# Reading mutations in a minibinder for an NAD(P)H-dependent oxidoreductase

The target is an NAD(P)H-dependent oxidoreductase from Hyphomicrobiales.

Target sequence: MCHLGGCGYTPATGGASASPTIQKRDQGGNVPKQPPGILVLAGSNRKGSFNQQLADAYAAELAKLDCTVTRILLSDYPLPLMDEDLEAEKGLPENAVRLARQFHSHQGIVVVGPEYNGTLTPLTKNMIDWISRVSTHNGQPVVPYKSKPCAIASASDGAMGGYSSLSHLRHVLSRLGMLVIPEQLSLAHASTAFDEDGSLKEGRPRTILEAACRSLVEKARLLG

Starting binder sequence: MSAEERRLERLLQEEAEEQPEFNQAIREKFGRAPTPKEWREFWEEYRERFRERVRREEEEERR

Predicted structure:
């Protein structure tokens, strides 16, 4: 139970039932002892953008589930445009290490990315590229992508809701080894899609968001 | 350790402290699942307070 501070156990409450199933799962499965941590970010620096609003809706829905939620703003992690000469001369940007550690330490990720010209924004792609450069910190592995469940979404006031960009985002993240779940949301007509309390209006987008959050937490618990 | 390395380690430590504190604080504040607007507003307020606390602690260390 997330609210009562229970670890990500949810197995039978009888501790004396140390069944072989529990032992096998702990040895072969990557189920954490505490609830999975889910990282939520939007690929937009614009205050109050539709993608920030959608990220907030994901965070609030996740808060209902047996997980912890970390919401970050990419504006707190400014990065130069990806540049291999810069990396060679100055090493990894501090904020690339910070972001990679955030991805590494969470069992599931939500990326809400706007669409520019049918694909990812430069901000989103640049973040992804810099994080991919980080493989160690203080002698320890940093694994931001491989085998990590991820939910993706996009919002726009247009009729397509960023649909084209999600196929590109899925491709990029899958190529890096993420387990991008099927439940994605392209939120069209975003200016009228939210209720006064920030929730998505009743309808199919809300159903998709709820299903995506449930699926993400389930995968993060099993794989994280 | 260089000044840049110390700064990075401090930022990582601050993030490690902020995240669990926020999760506890939001559960205590609402006692139920917050709406997205409530979540965002509380999170924004919490971030501002956390950063102000860190800033004050840094100033005290410089004295």
């Amino acid at each position: 139970m997330c609210h009562l501070g229970g670890c990500g156990y949810t197995p039978a409450t009888g501790g004396a039932s140390a069944s072989p199933t529990i032992q096998k799962r702990d040895q072969g499965g990557n189920v954490p002892k505490q609830p999975p941590g889910i990282l939520v970010l939007a690929g937009s620096n614009r205050k109050g953008s539709f993608n920030q609003q959608l990220a907030d809706a994901y965070a609030a829905e996740l808060a209902k589930l047996d997980c912890t939620v970390t919401r970050i703003l990419l504006s707190d992690y400014p990065l130069p445009l990806m540049d291999e000469d810069l990396e060679a001369e100055k090493g990894l940007p501090e904020n690339a290490v910070r972001l990679a550690r955030q991805f590494h330490s969470h069992q599931g990720i939500v990326v809400v990315g706007p669409e520019y010209n049918g694909t990812l924004t430069p901000l989103t792609k640049n973040m992804i590229d810099w994080i991919s450069r980080v493989s160690t910190h203080n002698g320890q592995p940093v694994v931001p992508y491989k085998s990590k469940p991820c939910a993706i979404a996009s919002a726009s006031d247009g009729a397509m809701g960023g649909y084209s960009s999600l196929s590109h985002l899925r491709h990029v993240l899958s190529r890096l080894g993420m387990l991008v779940i099927p439940e994605q949301l392209s939120l069209a007509h975003a200016s009228t899609a939210f209720d006064e309390d920030g929730s998505l209006k009743e309808g199919r987008p809300r159903t998709i968001l709820e299903a995506a959050c449930r699926s993400l937490v389930e995968k993060a618990r099993l794989l994280g | 350790m260089s000044a840049e390395e110390r700064r990075l380690e401090r930022l990582l430590q601050e993030e490690a402290e902020e995240q669990p504190e926020f999760n506890q604080a939001i559960r205590e504040k609402f006692g139920r699942a917050p709406t997205p607007k409530e979540w965002r507003e509380f999170w924004e307020e919490y971030r501002e307070r956390f950063r102000e606390r860190v800033r004050r602690e840094e100033e005290e260390e410089r004295r």

All structures and binding effects here are predictions, not measurements, and may be mistaken.

## 1. A33P

Problem: The starting binder is the first incumbent. What does A33P, in the loop between its two helices, do?

Solution: Affinity is expected to stay about the same, so the incumbent remains. Proline rests against target K64 just as alanine does, and the loop apparently tolerates its rigid ring.

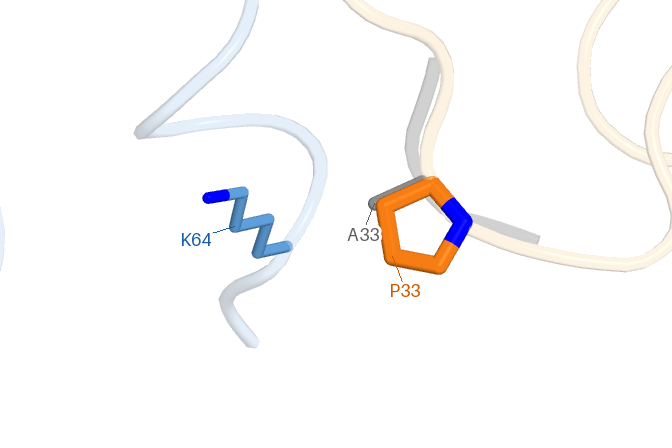
A33P beside target K64, with the old side chain in gray, the new one in orange and target residues in blue. In every panel, a dashed line is a polar contact in that particular model; only those that persist from model to model count as bonds in the text.

## 2. P36L

Problem: How does P36L, near the start of binder helix 2, fare?

Solution: It is expected to reduce affinity sharply and is dropped. Proline nestles among target D56, A57, A60, G198 and S199. Leucine loses S199, and binder T35 slips off target D197. The site probably suits a compact ring better than a longer, branched side chain.

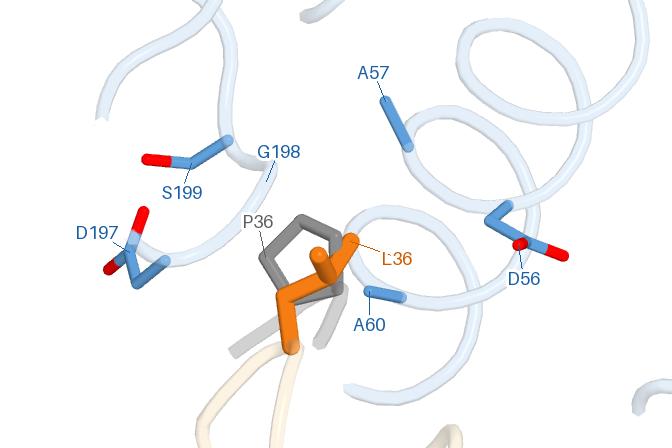
P36L with target D56, A57, A60, D197, G198 and S199.

## 3. L8Y

Problem: What follows from L8Y in binder helix 1?

Solution: Reduced affinity is expected, and leucine stays. Tyrosine keeps leucine's contacts with target E94, V97, R98 and H137 and adds hydrogen bonds to the backbone of E94 and R98. However, binder Q19 loses its hydrogen bond to target Q102. Accommodating the hydroxyl may cost more than its bonds repay.

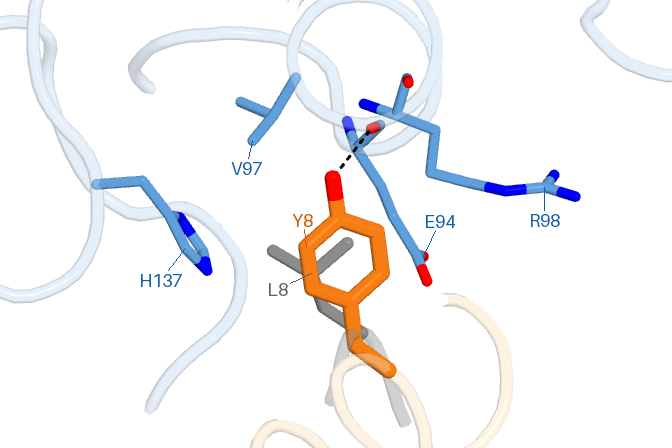
L8Y with target E94, V97, R98 and H137.

## 4. E15Q

Problem: E15Q removes a negative charge from binder helix 1. Does it matter?

Solution: The mutation is expected to reduce affinity greatly and is discarded. Glutamine still hydrogen-bonds to target Y77 and now touches Q102, but it loses glutamate's packing against Y77 and its salt bridge to target R98. Since the side chains are similar in size, charge is the likely difference.

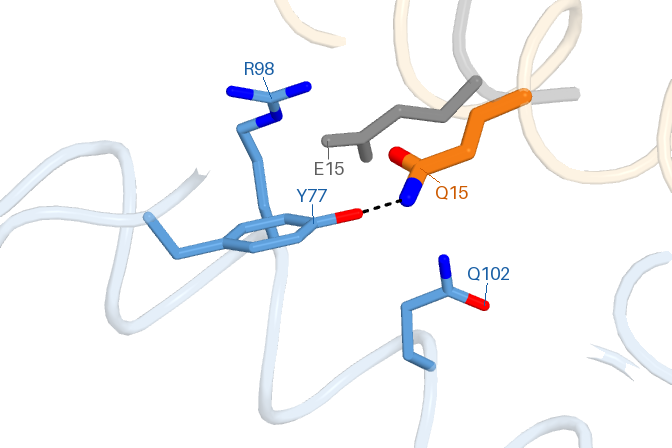
E15Q with target Y77, R98 and Q102.

## 5. L12A

Problem: What happens when L12A shortens a side chain in binder helix 1?

Solution: A large reduction in affinity is expected, so the incumbent stands. Leucine lies against target R98, R101 and H137, whereas the alanine variant cannot be placed on the target with confidence. Arginine has a hydrocarbon stem beneath its charged tip, and leucine probably covers these stems in a way alanine cannot.

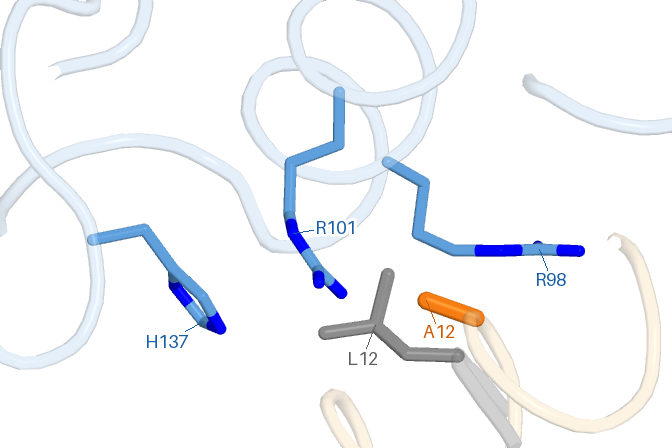
L12A with target R98, R101 and H137.

## 6. W39F

Problem: How does W39F, an aromatic swap in binder helix 2, compare?

Solution: It is expected to enhance affinity, and this variant becomes the incumbent. Both rings contact target A59 and A60 on a helix and V69 and R71 on a strand. The smaller ring may let the binder settle more snugly, as binder P34 now reaches target A63. The gain comes even though binder L11 stops packing against target E94, and binder E15 against target Y77.

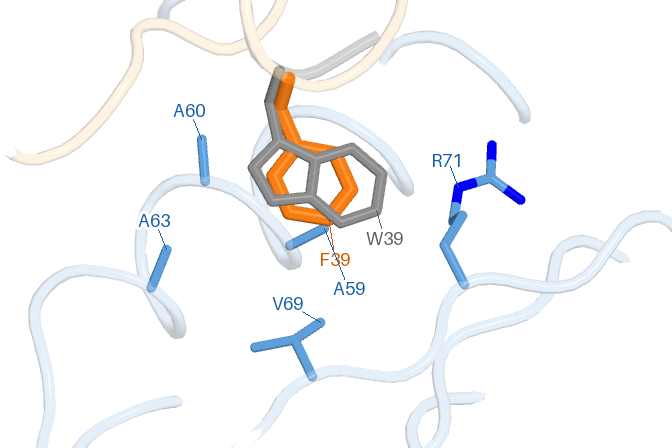
W39F with target A59, A60, A63, V69 and R71.

## 7. E48A

Problem: What is the effect of E48A in binder helix 2?

Solution: Predicted affinity is essentially unchanged, and the mutation is not kept. Neither side chain touches the target consistently. Neighboring binder R47 gains a contact with target L73, without evident benefit.

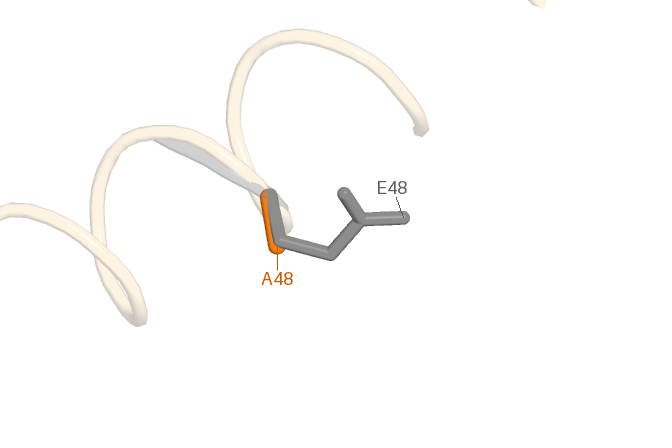
E48A, with no target residue near enough to be drawn.

## 8. Q19H

Problem: Q19H puts an imidazole ring into binder helix 1. With what result?

Solution: This variant is expected to reduce affinity, leaving the incumbent in place. Histidine preserves glutamine's packing against target T70 and adds a hydrogen bond to it, while binder R47 again meets target L73. These contacts do not explain the decline.

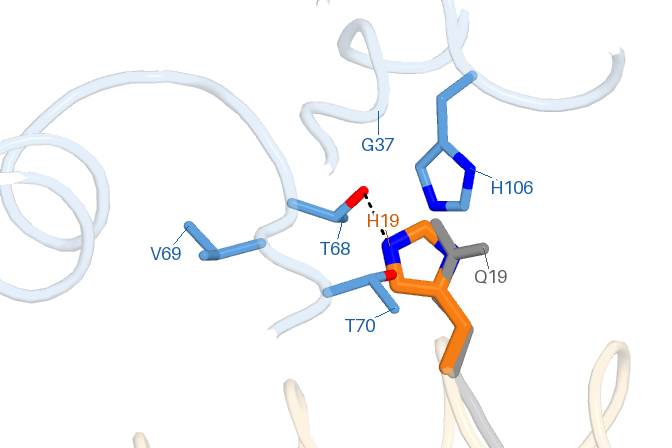
Q19H with target G37, T68, V69, T70 and H106.

## 9. L11A+P36N+R40Y

Problem: How does L11A+P36N+R40Y, spanning both binder helices, perform?

Solution: Together the mutations are expected to reduce affinity severely, and none is retained. In the incumbent, L11 leans on target R98, P36 sits between the target's A57 helix and G198 loop, and R40 forms a salt bridge with target D56, though it also lies near the like-charged target R71. The variant has no reliably modelled binding arrangement. P36 is a suspect, given variant 2, but no single mutation can be blamed.

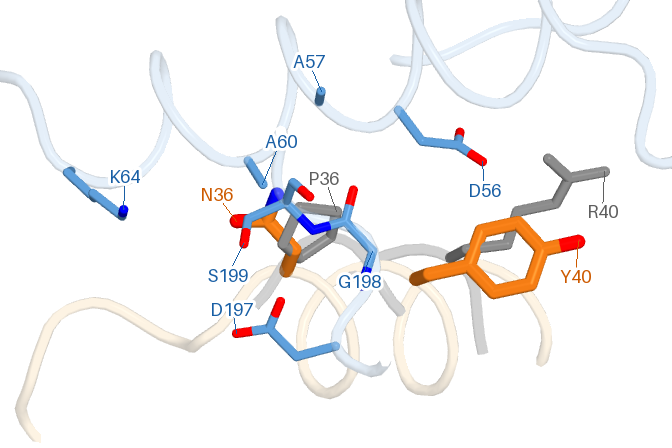
P36N and R40Y with target D56, A57, A60, K64, D197, G198 and S199.

## 10. L11I

Problem: Does L11I, which exchanges isomers in binder helix 1, change anything?

Solution: No appreciable change in affinity is expected, so leucine is retained. Either side chain rests on target R98, suggesting that this contact tolerates both branching patterns.

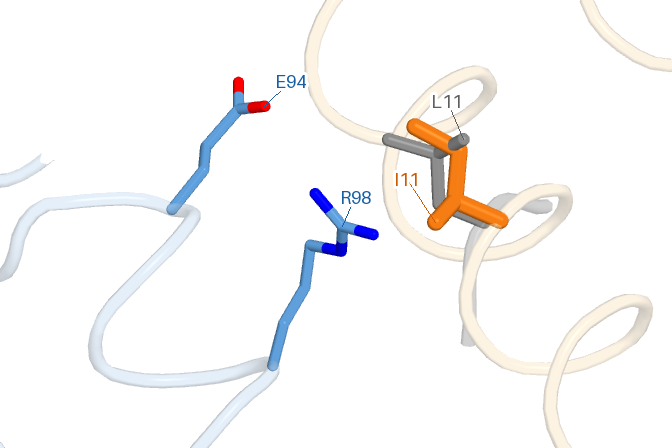
L11I with target E94 and R98.

## 11. A33M

Problem: What does A33M do in the binder's connecting loop?

Solution: It is expected to reduce affinity substantially and is set aside. Methionine still touches target K64, but binder P34 loses target A63, and binder R40 moves away from target R71. Since alanine and proline fare alike here, the longer side chain may be displacing the loop.

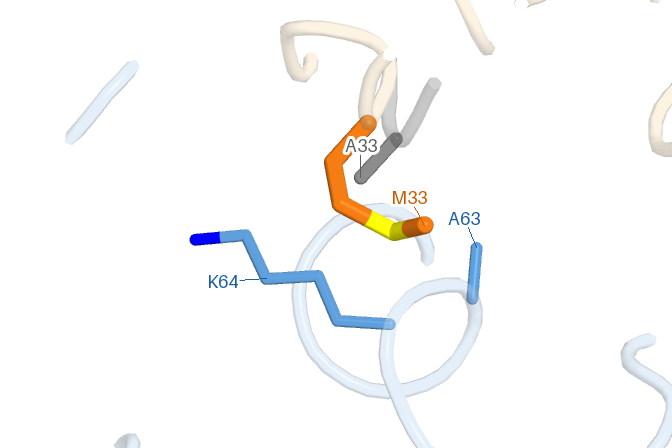
A33M with target A63 and K64.

## 12. L8F

Problem: How does L8F in binder helix 1 compare with the incumbent?

Solution: Enhanced affinity is expected, and L8F joins W39F in the new incumbent. In the W39F background, leucine contacts target E94, V97 and H137, and phenylalanine extends that coverage to R98. Tyrosine reaches the same residues in variant 3, so its hydroxyl may be the liability, although that variant lacks W39F. Binder E4 also comes close to target E94, a potentially repulsive pairing.

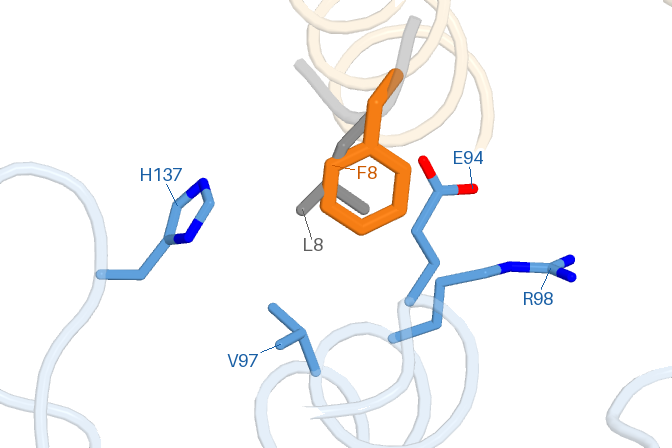
L8F with target E94, V97, R98 and H137.

## 13. R7K+L12E+T35K

Problem: What comes of R7K+L12E+T35K, in binder helix 1 and the loop?

Solution: The combination is expected to reduce affinity steeply and is not carried forward. K7 loses arginine's salt bridge to target E94. E12 gains one to target R101 but gives up leucine's contact with H137, while K35, like threonine, touches target D197. Binder E9 also loses its hydrogen bond to target H137, and binder L11 leaves target R98. A loosened helix 1 is a plausible cause, though the mutations' effects cannot be separated.

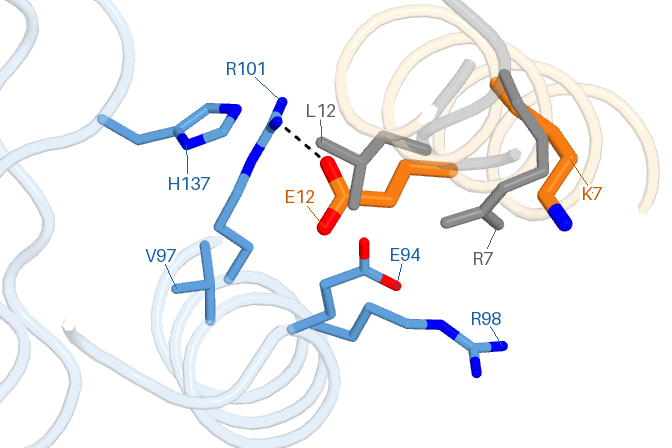
L12E and R7K with target E94, V97, R98, R101 and H137.

## 14. E4N+Q19H+P20L

Problem: What is the outcome of E4N+Q19H+P20L, all in binder helix 1?

Solution: This set is expected to enhance affinity and passes into the incumbent. N4 only grazes target E94, removing the pairing of like charges. H19 keeps glutamine's contact with target T70 and adds a hydrogen bond to target Q102. Position 20 has no lasting target contact before or after, but leucine generally suits a helix better than proline.

Q19H alone fares worse in variant 8, where it bonds to T70 instead, so its effect may depend on its surroundings. No one mutation can take the credit.

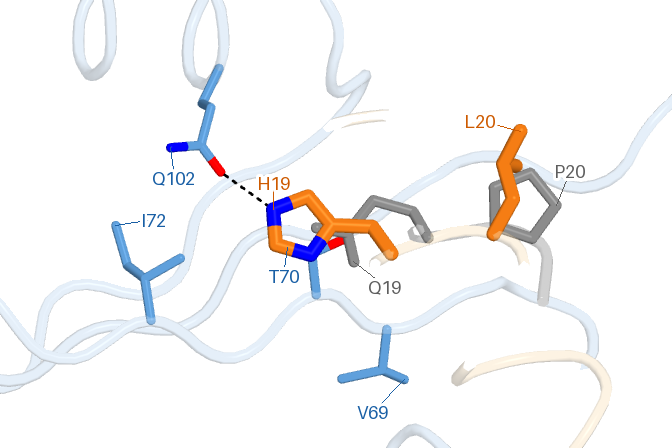
Q19H and P20L with target V69, T70, I72 and Q102.

## 15. F22V

Problem: What happens with F22V in binder helix 1?

Solution: Affinity is expected to be much reduced, and phenylalanine stays. F22 only brushes target V69, and valine makes no consistent target contact. Yet binder W43, on the other helix, shifts from target I72 and L73 toward T70. F22 may therefore brace the binder's fold and help position helix 2.

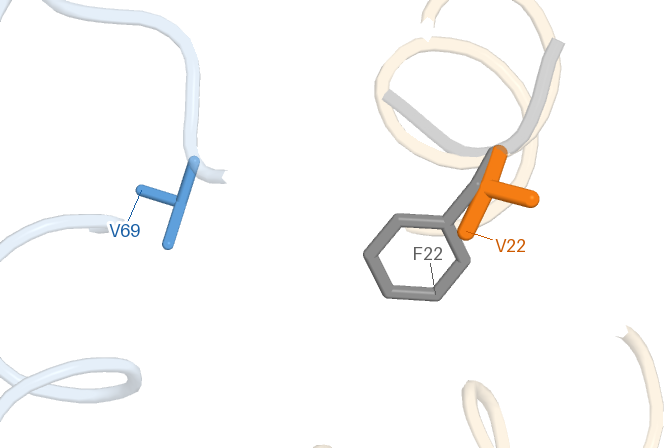
F22V with target V69.

## What this target wants from a binder

The best design is variant 14, carrying E4N+L8F+Q19H+P20L+W39F. It is expected to enhance affinity greatly over the starting binder, and its interface is modelled with confidence.

Final binder sequence: MSANERRFERLLQEEAEEHLEFNQAIREKFGRAPTPKEFREFWEEYRERFRERVRREEEEERR

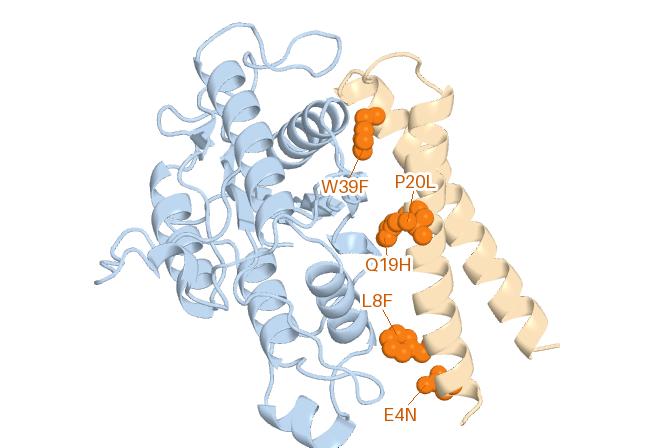
The final complex, with the target in pale blue, the binder in pale orange and side chains that differ from the start as orange spheres.

On binder helix 1, the predictions favor nonpolar side chains against the target surface formed by E94, V97, R98, R101 and H137: phenylalanine at 8, leucine at 12, and leucine or isoleucine at 11. They also favor a negative charge at binder position 15 to pair with target R98. Binder H19 meets target T70 and Q102, but is supported only in combination with N4 and L20.

In the loop and helix 2, they favor compact residues: alanine or proline at 33 beside target K64, and proline at 36 between the target's helix and loop. At 39, phenylalanine is preferred to tryptophan against target A59, A60, A63, V69 and R71.

Other modelled contacts persist but are never tested by a single mutation. Binder R7 pairs with target E94, and binder R47 and R51 with target D76. Binder R40 touches target D56, while binder E9 hydrogen-bonds to target H137 and N138. Binder N23, K37 and W43 bond to the target backbone at V69, D197 and R71, respectively.

The predictions argue against longer side chains at binder positions 33 and 36, smaller ones at 12 and 22, tyrosine at 8 and a neutral amide at 15. An added hydrogen bond does not by itself signal higher predicted affinity, and a residue that scarcely meets the target can still be worth keeping.